# Side-chain swaps in an antibody Fv against the ATP synthase epsilon chain

This site on the ATP synthase epsilon chain of *Corynebacterium diphtheriae* poses a mixed chemical problem. An acidic loop lies beside strands bearing tryptophans, small polar residues and both kinds of charge, so a binder must cover nonpolar surface while satisfying the polar groups it takes out of water.

Target: MADITVELVSVERMLWSGKASIVTAQTVEGEIGVLPGHEPLLAQLVDNGVVTIRPVDGDKLVAAVQGGFLSISKEKVTILAEYAIWADEVNTAESESHLQADDEISKARAEAELKAVRRKAEA

Starting Fv: VH: QVQLVQSGAEVKKPGASVKVSCKAFGYNFTKSYIHWVRQAPGQGLEWVGWISPKSGKTNYAQKFQGRVTMTRDTSISTAYMELSRLRSDDTAVYYCARQHQPEQAWDIWGQGTMVTVSS VL: DIQMTQSPSSVSASVGDRVTIACRASESIVSNLNWYQQRPGKAPQLLIYAASYLGSGVPSRFSGSGSGTDFTLTINSLQPEDFATYYCQQDFSPPKTFGGGTKLEIK

Modelled complex:
């Protein structure tokens, strides 16, 4: 089965690398699904987005992703995020309290986190 | 305290089957994969396969395909590995190890279960 | 299958020495490389994950580096308890293969 090499990296850490059948990301131009053989692309990520990865060897992975870039080359797909956290690491109550934050970065981050939790729960 | 506790040593004859258990304590069993790794006496480590406790999905090394079955019971946080049609070169210590999905680390290993296959 | 080649197969060193163990993958595994310590009669214990991240409770004298195909485990200021066998392991794609091991003997 065809696959793609994926890296998910934030400023703070490497979150994941491996082979996947599909990656989805939310860009400023809209949501994109990346399949094997996708044409090269560089896209800007939204500040309140979600990345979904379907590993060839594992369960679905879902991360909240704030900012940065999606880079698609012939060799690999790189999500280079300013901030990223796994849906499984999110403290939902804490995220909900931040939806009322005054600064847009904190608010967008909370939106991303809650969206990721919801997306992880979907079958 | 996070730990994996395995069933006791087994002695089997060629052609028999063995089922090793691996019980998880101190964490959410469904948020990690369980890998099985064996080590023959005086030898290195050999990956057997893994199971997702959440989905029940498995992946086996080709060498064991058709002889190994991995299962789990989430109600008691326990993973199982069954190896059938045993032969003398299956003699090894069998380990379970958890892999925390987001971190990809195999951070907790069971104590090992010695399986001896002899006439 | 990704082959993991580990070198040297054994090394003798003195307490206080710096020891370096190499691991090479047959194709790029990005940074999906773990290092384990195994003392005689014990289960393997995680030292390093994702090539360079220290496992919980692991002394800072252990460090890992590398990406792609070439990886290194370094032990600074070797201690008597570091007498063990060390394994690298790729977690990039199945089968999740291990290196052949490096036996560290303390002089």
């Amino acid at each position: 089965m065809a696959d793609i090499t994926v890296e998910l990296v934030s400023v703070e850490r490497m979150l994941w690398s491996g082979k996947a059948s599909i990656v989805t990301a939310q860009t400023v131009e809209g949501e994109i699904g990346v399949l094997p053989g996708h044409e090269p692309l560089l896209a800007q990520l939204v500040d309140n987005g979600v990345v979904t990865i379907r590993p060839v060897d594992g369960d679905k992975l879902v991360a909240a992703v704030q900012g940065g870039f999606l880079s698609i080359s012939k060799e690999k797909v790189t999500i280079l995020a300013e901030y990223a956290i796994w849906a499984d690491e999110v403290n939902t109550a804490e995220s909900e309290s931040h939806l009322q934050a005054d600064d847009e970065i904190s608010k967008a981050r909370a939106e991303a986190e809650l969206k990721a939790v919801r997306r992880k729960a979907e079958a | 305290q996070v730990q994996l506790v395995q069933s006791g040593a087994e002695v089997k004859k060629p052609g028999a089957s063995v089922k090793v258990s691996c019980k998880a304590f101190g964490y959410n069993f469904t948020k990690s994969y369980i890998h099985w790794v064996r080590q023959a006496p005086g030898q290195g480590l050999e990956w057997v396969g893994w199971i997702s406790p959440k989905s029940g999905k498995t992946n086996y090394a080709q060498k064991f395909q058709g002889r190994v079955t991995m299962t789990r019971d989430t109600s008691i946080s326990t993973a199982y590995m069954e190896l059938s049609r045993l032969r003398s070169d299956d003699t090894a210590v069998y380990y379970c190890a958890r892999q925390h999905q987001p971190e990809q680390a195999w951070d907790i290993w069971g104590q090992g279960t010695m399986v001896t296959v002899s006439s | 299958d990704i082959q993991m080649t580990q070198s040297p197969s054994s090394v003798s060193a003195s307490v206080g020495d710096r020891v370096t163990i190499a691991c090479r993958a047959s194709e790029s595994i990005v940074s999906n490389l773990n290092w384990y310590q195994q003392r005689p009669g014990k289960a393997p214990q995680l030292l390093i994950y994702a090539a360079s991240y220290l496992g919980s409770g692991v002394p800072s004298r252990f460090s890992g580096s590398g990406s792609g195909t070439d990886f290194t485990l370094t032990i600074n200021s070797l201690q008597p308890e570091d007498f063990a066998t060390y394994y690298c392991q790729q977690d990039f794609s199945p089968p999740k293969t291990f290196g052949g091991g490096t036996k560290l003997e303390i002089k």

All structures and changes in binding are computed, not measured. Binder residues carry H: (heavy chain) or L: (light chain), and target residues have no prefix. Numbering is sequential along each chain. Each round is compared with the parent sequence, the best design up to that point.

## 1. H:Q99G/H:Q104E/L:F92Y

In CDR-H3, H:Q99 has no steady target contact and H:Q104 rests against W16. In CDR-L3, L:F92 covers T5, S17, G18 and K19. The variant is predicted to bind far worse and is dropped. It cannot be placed reliably on the target, so contacts do not explain the loss.

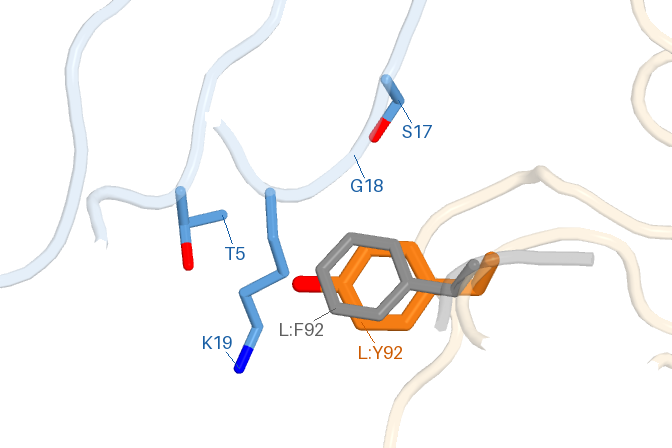
L:F92Y with T5, S17, G18 and K19, showing the old side chain in gray, the new in orange and target residues in blue. In every panel, a dashed line is a polar contact in that particular model; a bond that most other predictions lack is treated as absent in the text.

## 2. H:Q101R/H:Q104M/L:N32H

H:Q101 in CDR-H3 grazes D59 and L61, H:Q104 lies on W16, and L:N32 in CDR-L1 hydrogen-bonds to the backbone and side chain of S17. Compared with the parent sequence, these swaps produce much looser predicted binding. The binding geometry is uncertain, and no single swap can be blamed.

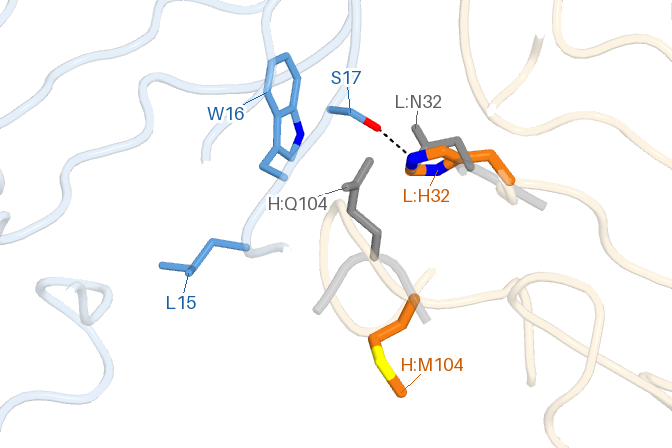
L:N32H and H:Q104M with L15, W16 and S17.

## 3. H:Q104P

Proline replaces the glutamine lying against W16. Modelled binding is impaired, and no dependable pose emerges. Proline restricts the backbone and lacks an amide hydrogen, so it may distort CDR-H3 as well as remove the glutamine's contact.

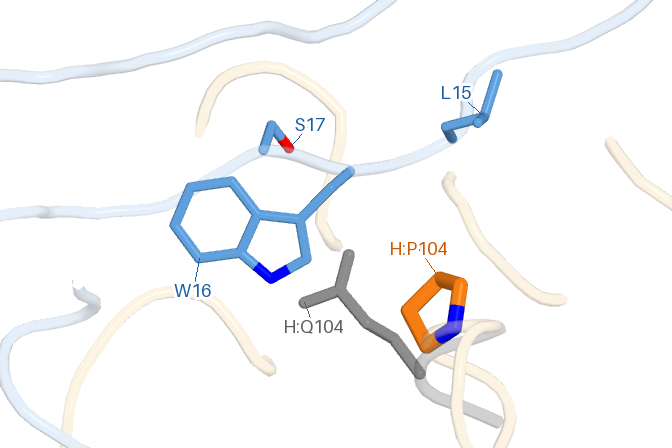
H:Q104P with L15, W16 and S17.

## 4. H:Q104W/L:N32Q/L:F92S

These swaps alter the H:Q104 contact with W16, the L:N32 bonds to S17 and the L:F92 ring over T5 and S17 to K19. Were the binder to take them on, a large loss of binding would be expected. The new pose is too uncertain to interpret, and the starting Fv remains the parent sequence.

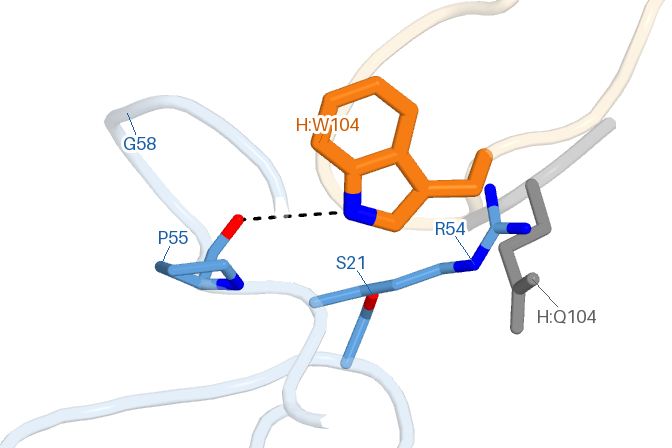
H:Q104W with S21, R54, P55 and G58, the old binder laid onto the new pose.

## 5. L:V30I

L:V30 in CDR-L1 sits against E7 and S17. With isoleucine, predicted target engagement is comparable, and the parent sequence stays. L:I30 touches T5 and S17. Elsewhere, H:K31 pairs with D88 and H:Q101 engages L61 and the D59 backbone, but L:K96 loses its salt bridge to D57. These changes may offset one another.

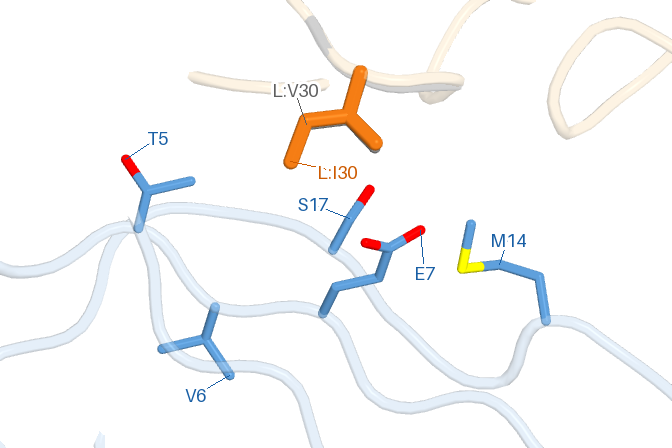
L:V30I with T5, E7, M14 and S17.

## 6. H:K31R/H:P102I/L:P94S

H:K31 in CDR-H1 just reaches D88, H:P102 in CDR-H3 leans on W86, and L:P94 in CDR-L3 abuts D57. The variant is predicted to bind far better and becomes the parent sequence.

H:R31 still only grazes D88, H:I102 contacts W86 and E89, and L:S94 hydrogen-bonds to D57. Bonds also appear from H:K57 to the V56 backbone and from L:S93 to K19, while L:F92 leaves S17. A hydroxyl plausibly suits the carboxylate, and a branched hydrocarbon the indole, but the contributions cannot be separated.

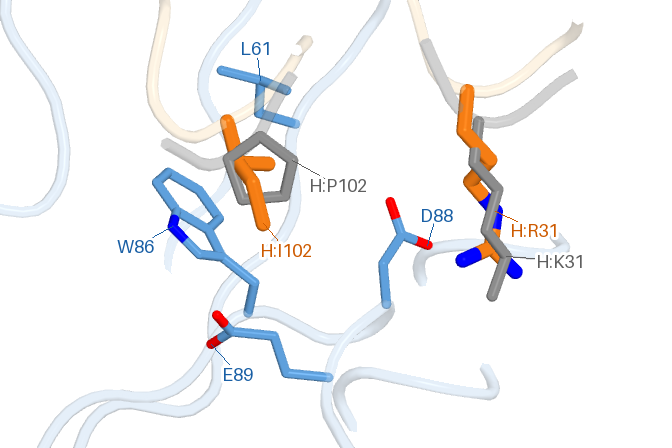
H:P102I and H:K31R with L61, W86, D88 and E89.

## 7. H:Q99Y/L:V30I

H:Q99 makes no lasting target contact, and L:V30 now touches only E7. The pair produces tighter predicted binding, and both swaps are carried forward.

L:I30 spans E7 and S17, while H:Y99 finds no steady target partner. H:Y33 gains contact with D57 and moves its hydrogen bond from the backbone of D59 to the side chain, which H:S52 releases. Since L:V30I alone was neutral, tyrosine may help indirectly by supporting the loops, although that earlier comparison used a different parent sequence.

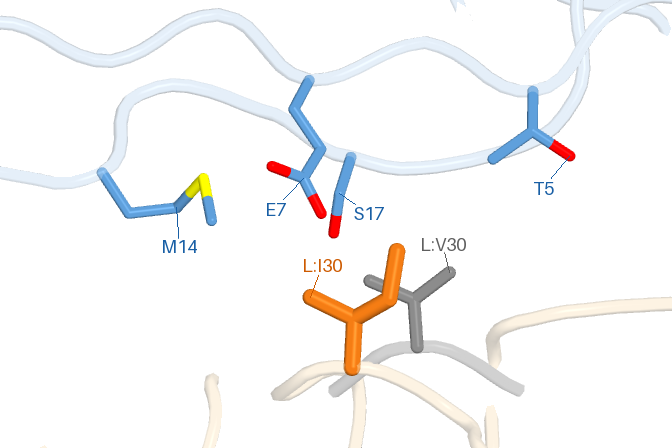
L:V30I with T5, E7, M14 and S17.

## 8. L:I30R/L:N32H/L:K96R

L:I30 touches E7 and S17, L:N32 bonds to S17, and L:K96 in CDR-L3 pairs with D57. Modelled binding is severely impaired, and the swaps are discarded.

L:R30 forms a salt bridge with E7 but approaches the positive K76. L:H32 keeps the bond to the S17 backbone but not to its side chain. L:R96 still pairs with D57, yet H:W50 and H:N59 lose their bonds to it. Repulsion and lost hydrogen bonds may outweigh the added ion pair.

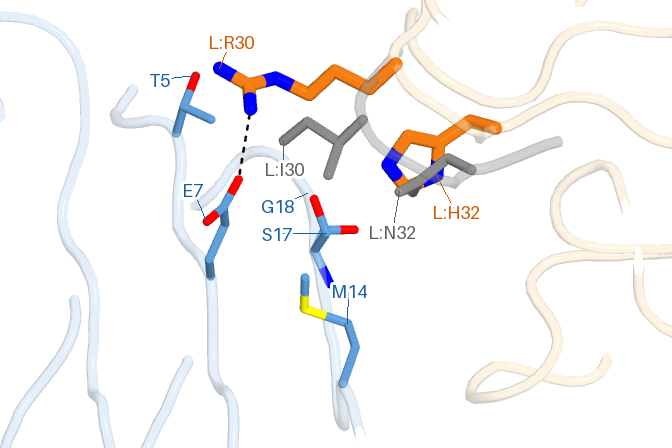
L:I30R and L:N32H with T5, E7, M14, S17 and G18.

## 9. H:I102Q/L:F92K

H:I102 rests on W86, and L:F92 covers T5, G18 and K19. Adopting these swaps would be expected to weaken binding, so the parent sequence stands.

H:Q102 retains W86 and bonds to D88, whereas L:K92 gives up the ring's packing and puts positive charge near K19. H:Y33, H:W50 and H:N59 lose hydrogen bonds to the acidic loop. The lysine is a plausible cause, though it is not tested alone.

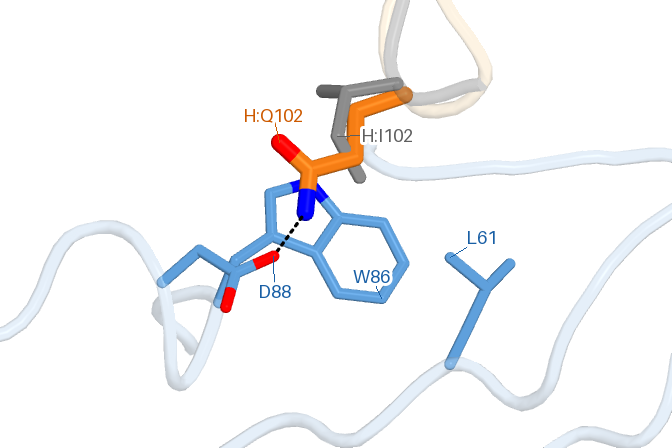
H:I102Q with L61, W86 and D88.

## 10. L:S93E

In the current parent sequence, L:S93 of CDR-L3 has no persistent target contact. With glutamate, predicted engagement is slightly improved, and the swap is kept. L:E93 forms a salt bridge with K19. The benefit may be small because surface charges are already well solvated.

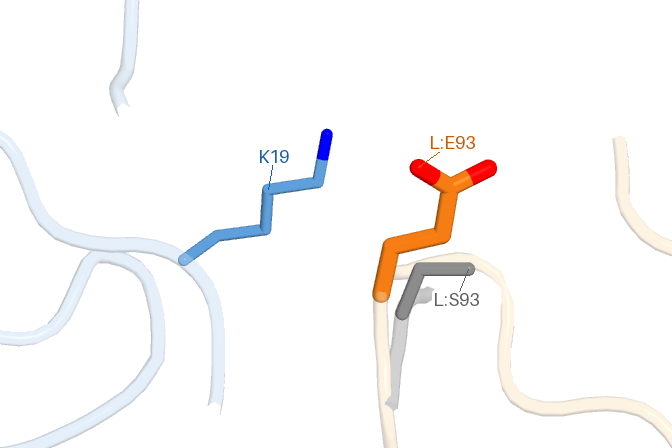
L:S93E with K19.

## 11. L:S94H

L:S94 hydrogen-bonds to D57. The histidine variant is predicted to bind worse and is dropped. L:H94 touches D57 without bonding to it, H:W50 loses its bond to D57, and H:Y33 disengages from D59. The ring probably crowds a space that fits a small hydroxyl.

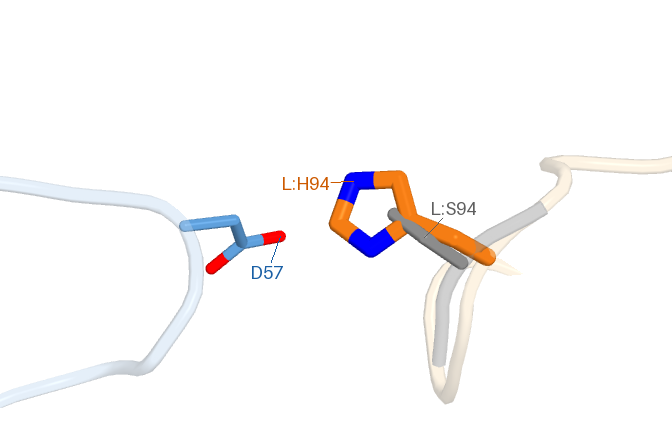
L:S94H with D57.

## 12. H:Q101R

H:Q101 now lies against G58 and L61 and bonds to the D59 backbone. Arginine produces much looser predicted binding and is not retained.

H:R101 keeps L61, bonds to the K60 backbone instead and forms a salt bridge with D88. However, both it and H:R31 sit near the positive K120, and H:Y33 and H:W50 lose contacts with the acidic loop. The longer, charged side chain appears to reach D88 at the expense of the surrounding fit.

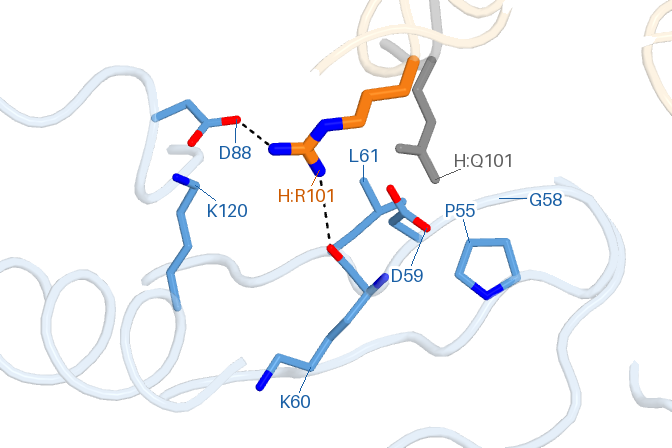
H:Q101R with G58, D59, K60, L61, D88 and K120.

## 13. H:R31K/H:Q104E

In this parent sequence, H:R31 pairs with D88, and H:Q104 contacts W16 and bonds to the S17 backbone. Modelled binding is impaired, and neither swap is kept.

H:K31 has no steady partner. H:E104 stays against W16 and hydrogen-bonds to it, but loses S17. Lysine's shorter reach and glutamate's lack of a side-chain donor could each contribute.

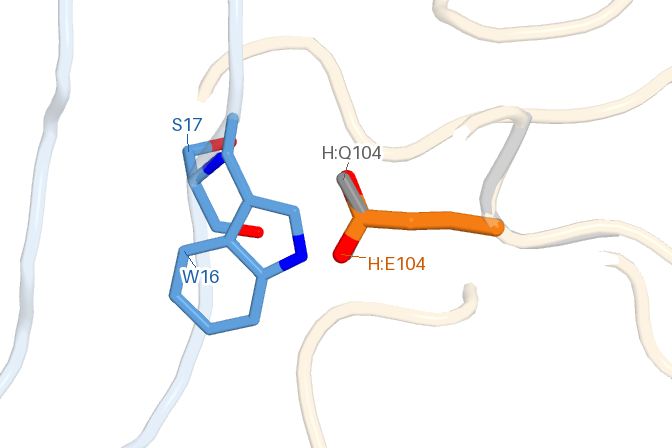
H:Q104E with W16 and S17.

## 14. H:Q101Y/L:N32H

H:Q101 engages G58, L61 and the D59 backbone, while L:N32 bonds to and rests against S17. Predicted target engagement is greatly reduced, leaving the parent sequence in place.

The binder shifts on the target. H:Y101 keeps L61 and bonds to D88 and K120, but leaves G58 and D59. L:H32 retains the S17 hydrogen bonds, while H:Q104 comes off W16. The bulky tyrosine may drive the shift, though histidine could share responsibility.

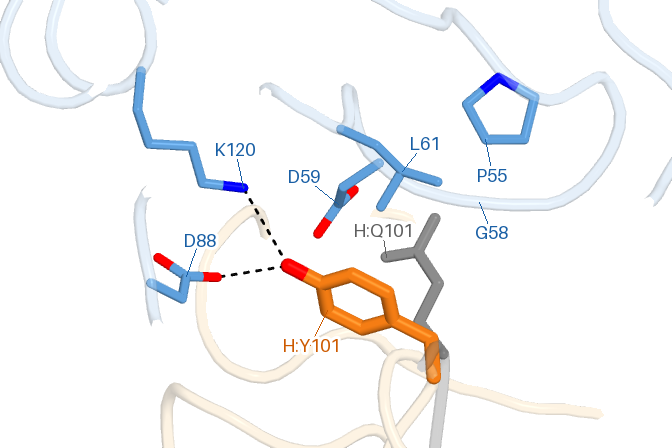
H:Q101Y with G58, D59, L61, D88 and K120.

## The resulting design and what the target favors

The best design is the parent sequence set in round 10. It carries H:K31R/H:Q99Y/H:P102I/L:V30I/L:S93E/L:P94S and is predicted to bind far better than the starting Fv, with a confidently modelled interface.

Final Fv: VH: QVQLVQSGAEVKKPGASVKVSCKAFGYNFTRSYIHWVRQAPGQGLEWVGWISPKSGKTNYAQKFQGRVTMTRDTSISTAYMELSRLRSDDTAVYYCARYHQIEQAWDIWGQGTMVTVSS VL: DIQMTQSPSSVSASVGDRVTIACRASESIISNLNWYQQRPGKAPQLLIYAASYLGSGVPSRFSGSGSGTDFTLTINSLQPEDFATYYCQQDFESPKTFGGGTKLEIK

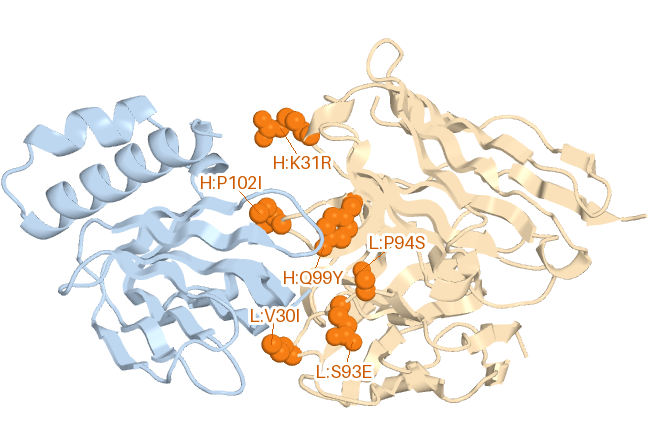
The whole final complex, with the target in pale blue, the binder in pale orange and side chains that differ from the start as orange spheres.

At the acidic loop, the predictions favor well-fitted hydrogen-bond donors. H:W50, H:N59 and the small L:S94 bond to D57, with L:K96 supplying the countercharge. H:Y33 and the neutral H:Q101 cover G58 and bond to D59. Nearby, H:R31 pairs with D88.

Along the strands, they favor nonpolar side chains for packing: H:I102 on W86, L:F92 over T5, G18 and K19, and L:I30 by E7 and S17. The amides of L:N32 and H:Q104 bond to S17, the latter also resting on W16, and an acid at L:93 adds a little through K19.

They disfavor proline at H:104, histidine at L:94 and arginine at H:101. Other replacements of H:Q104, all those tried at L:N32, and positive charge near K19 or K76 also accompany weaker predicted binding, though these are tested only in combination. Throughout, variants that lose the H:W50 bond to D57 fare worse, even when they gain a salt bridge, so the predictions favor new contacts that leave the D57 network intact.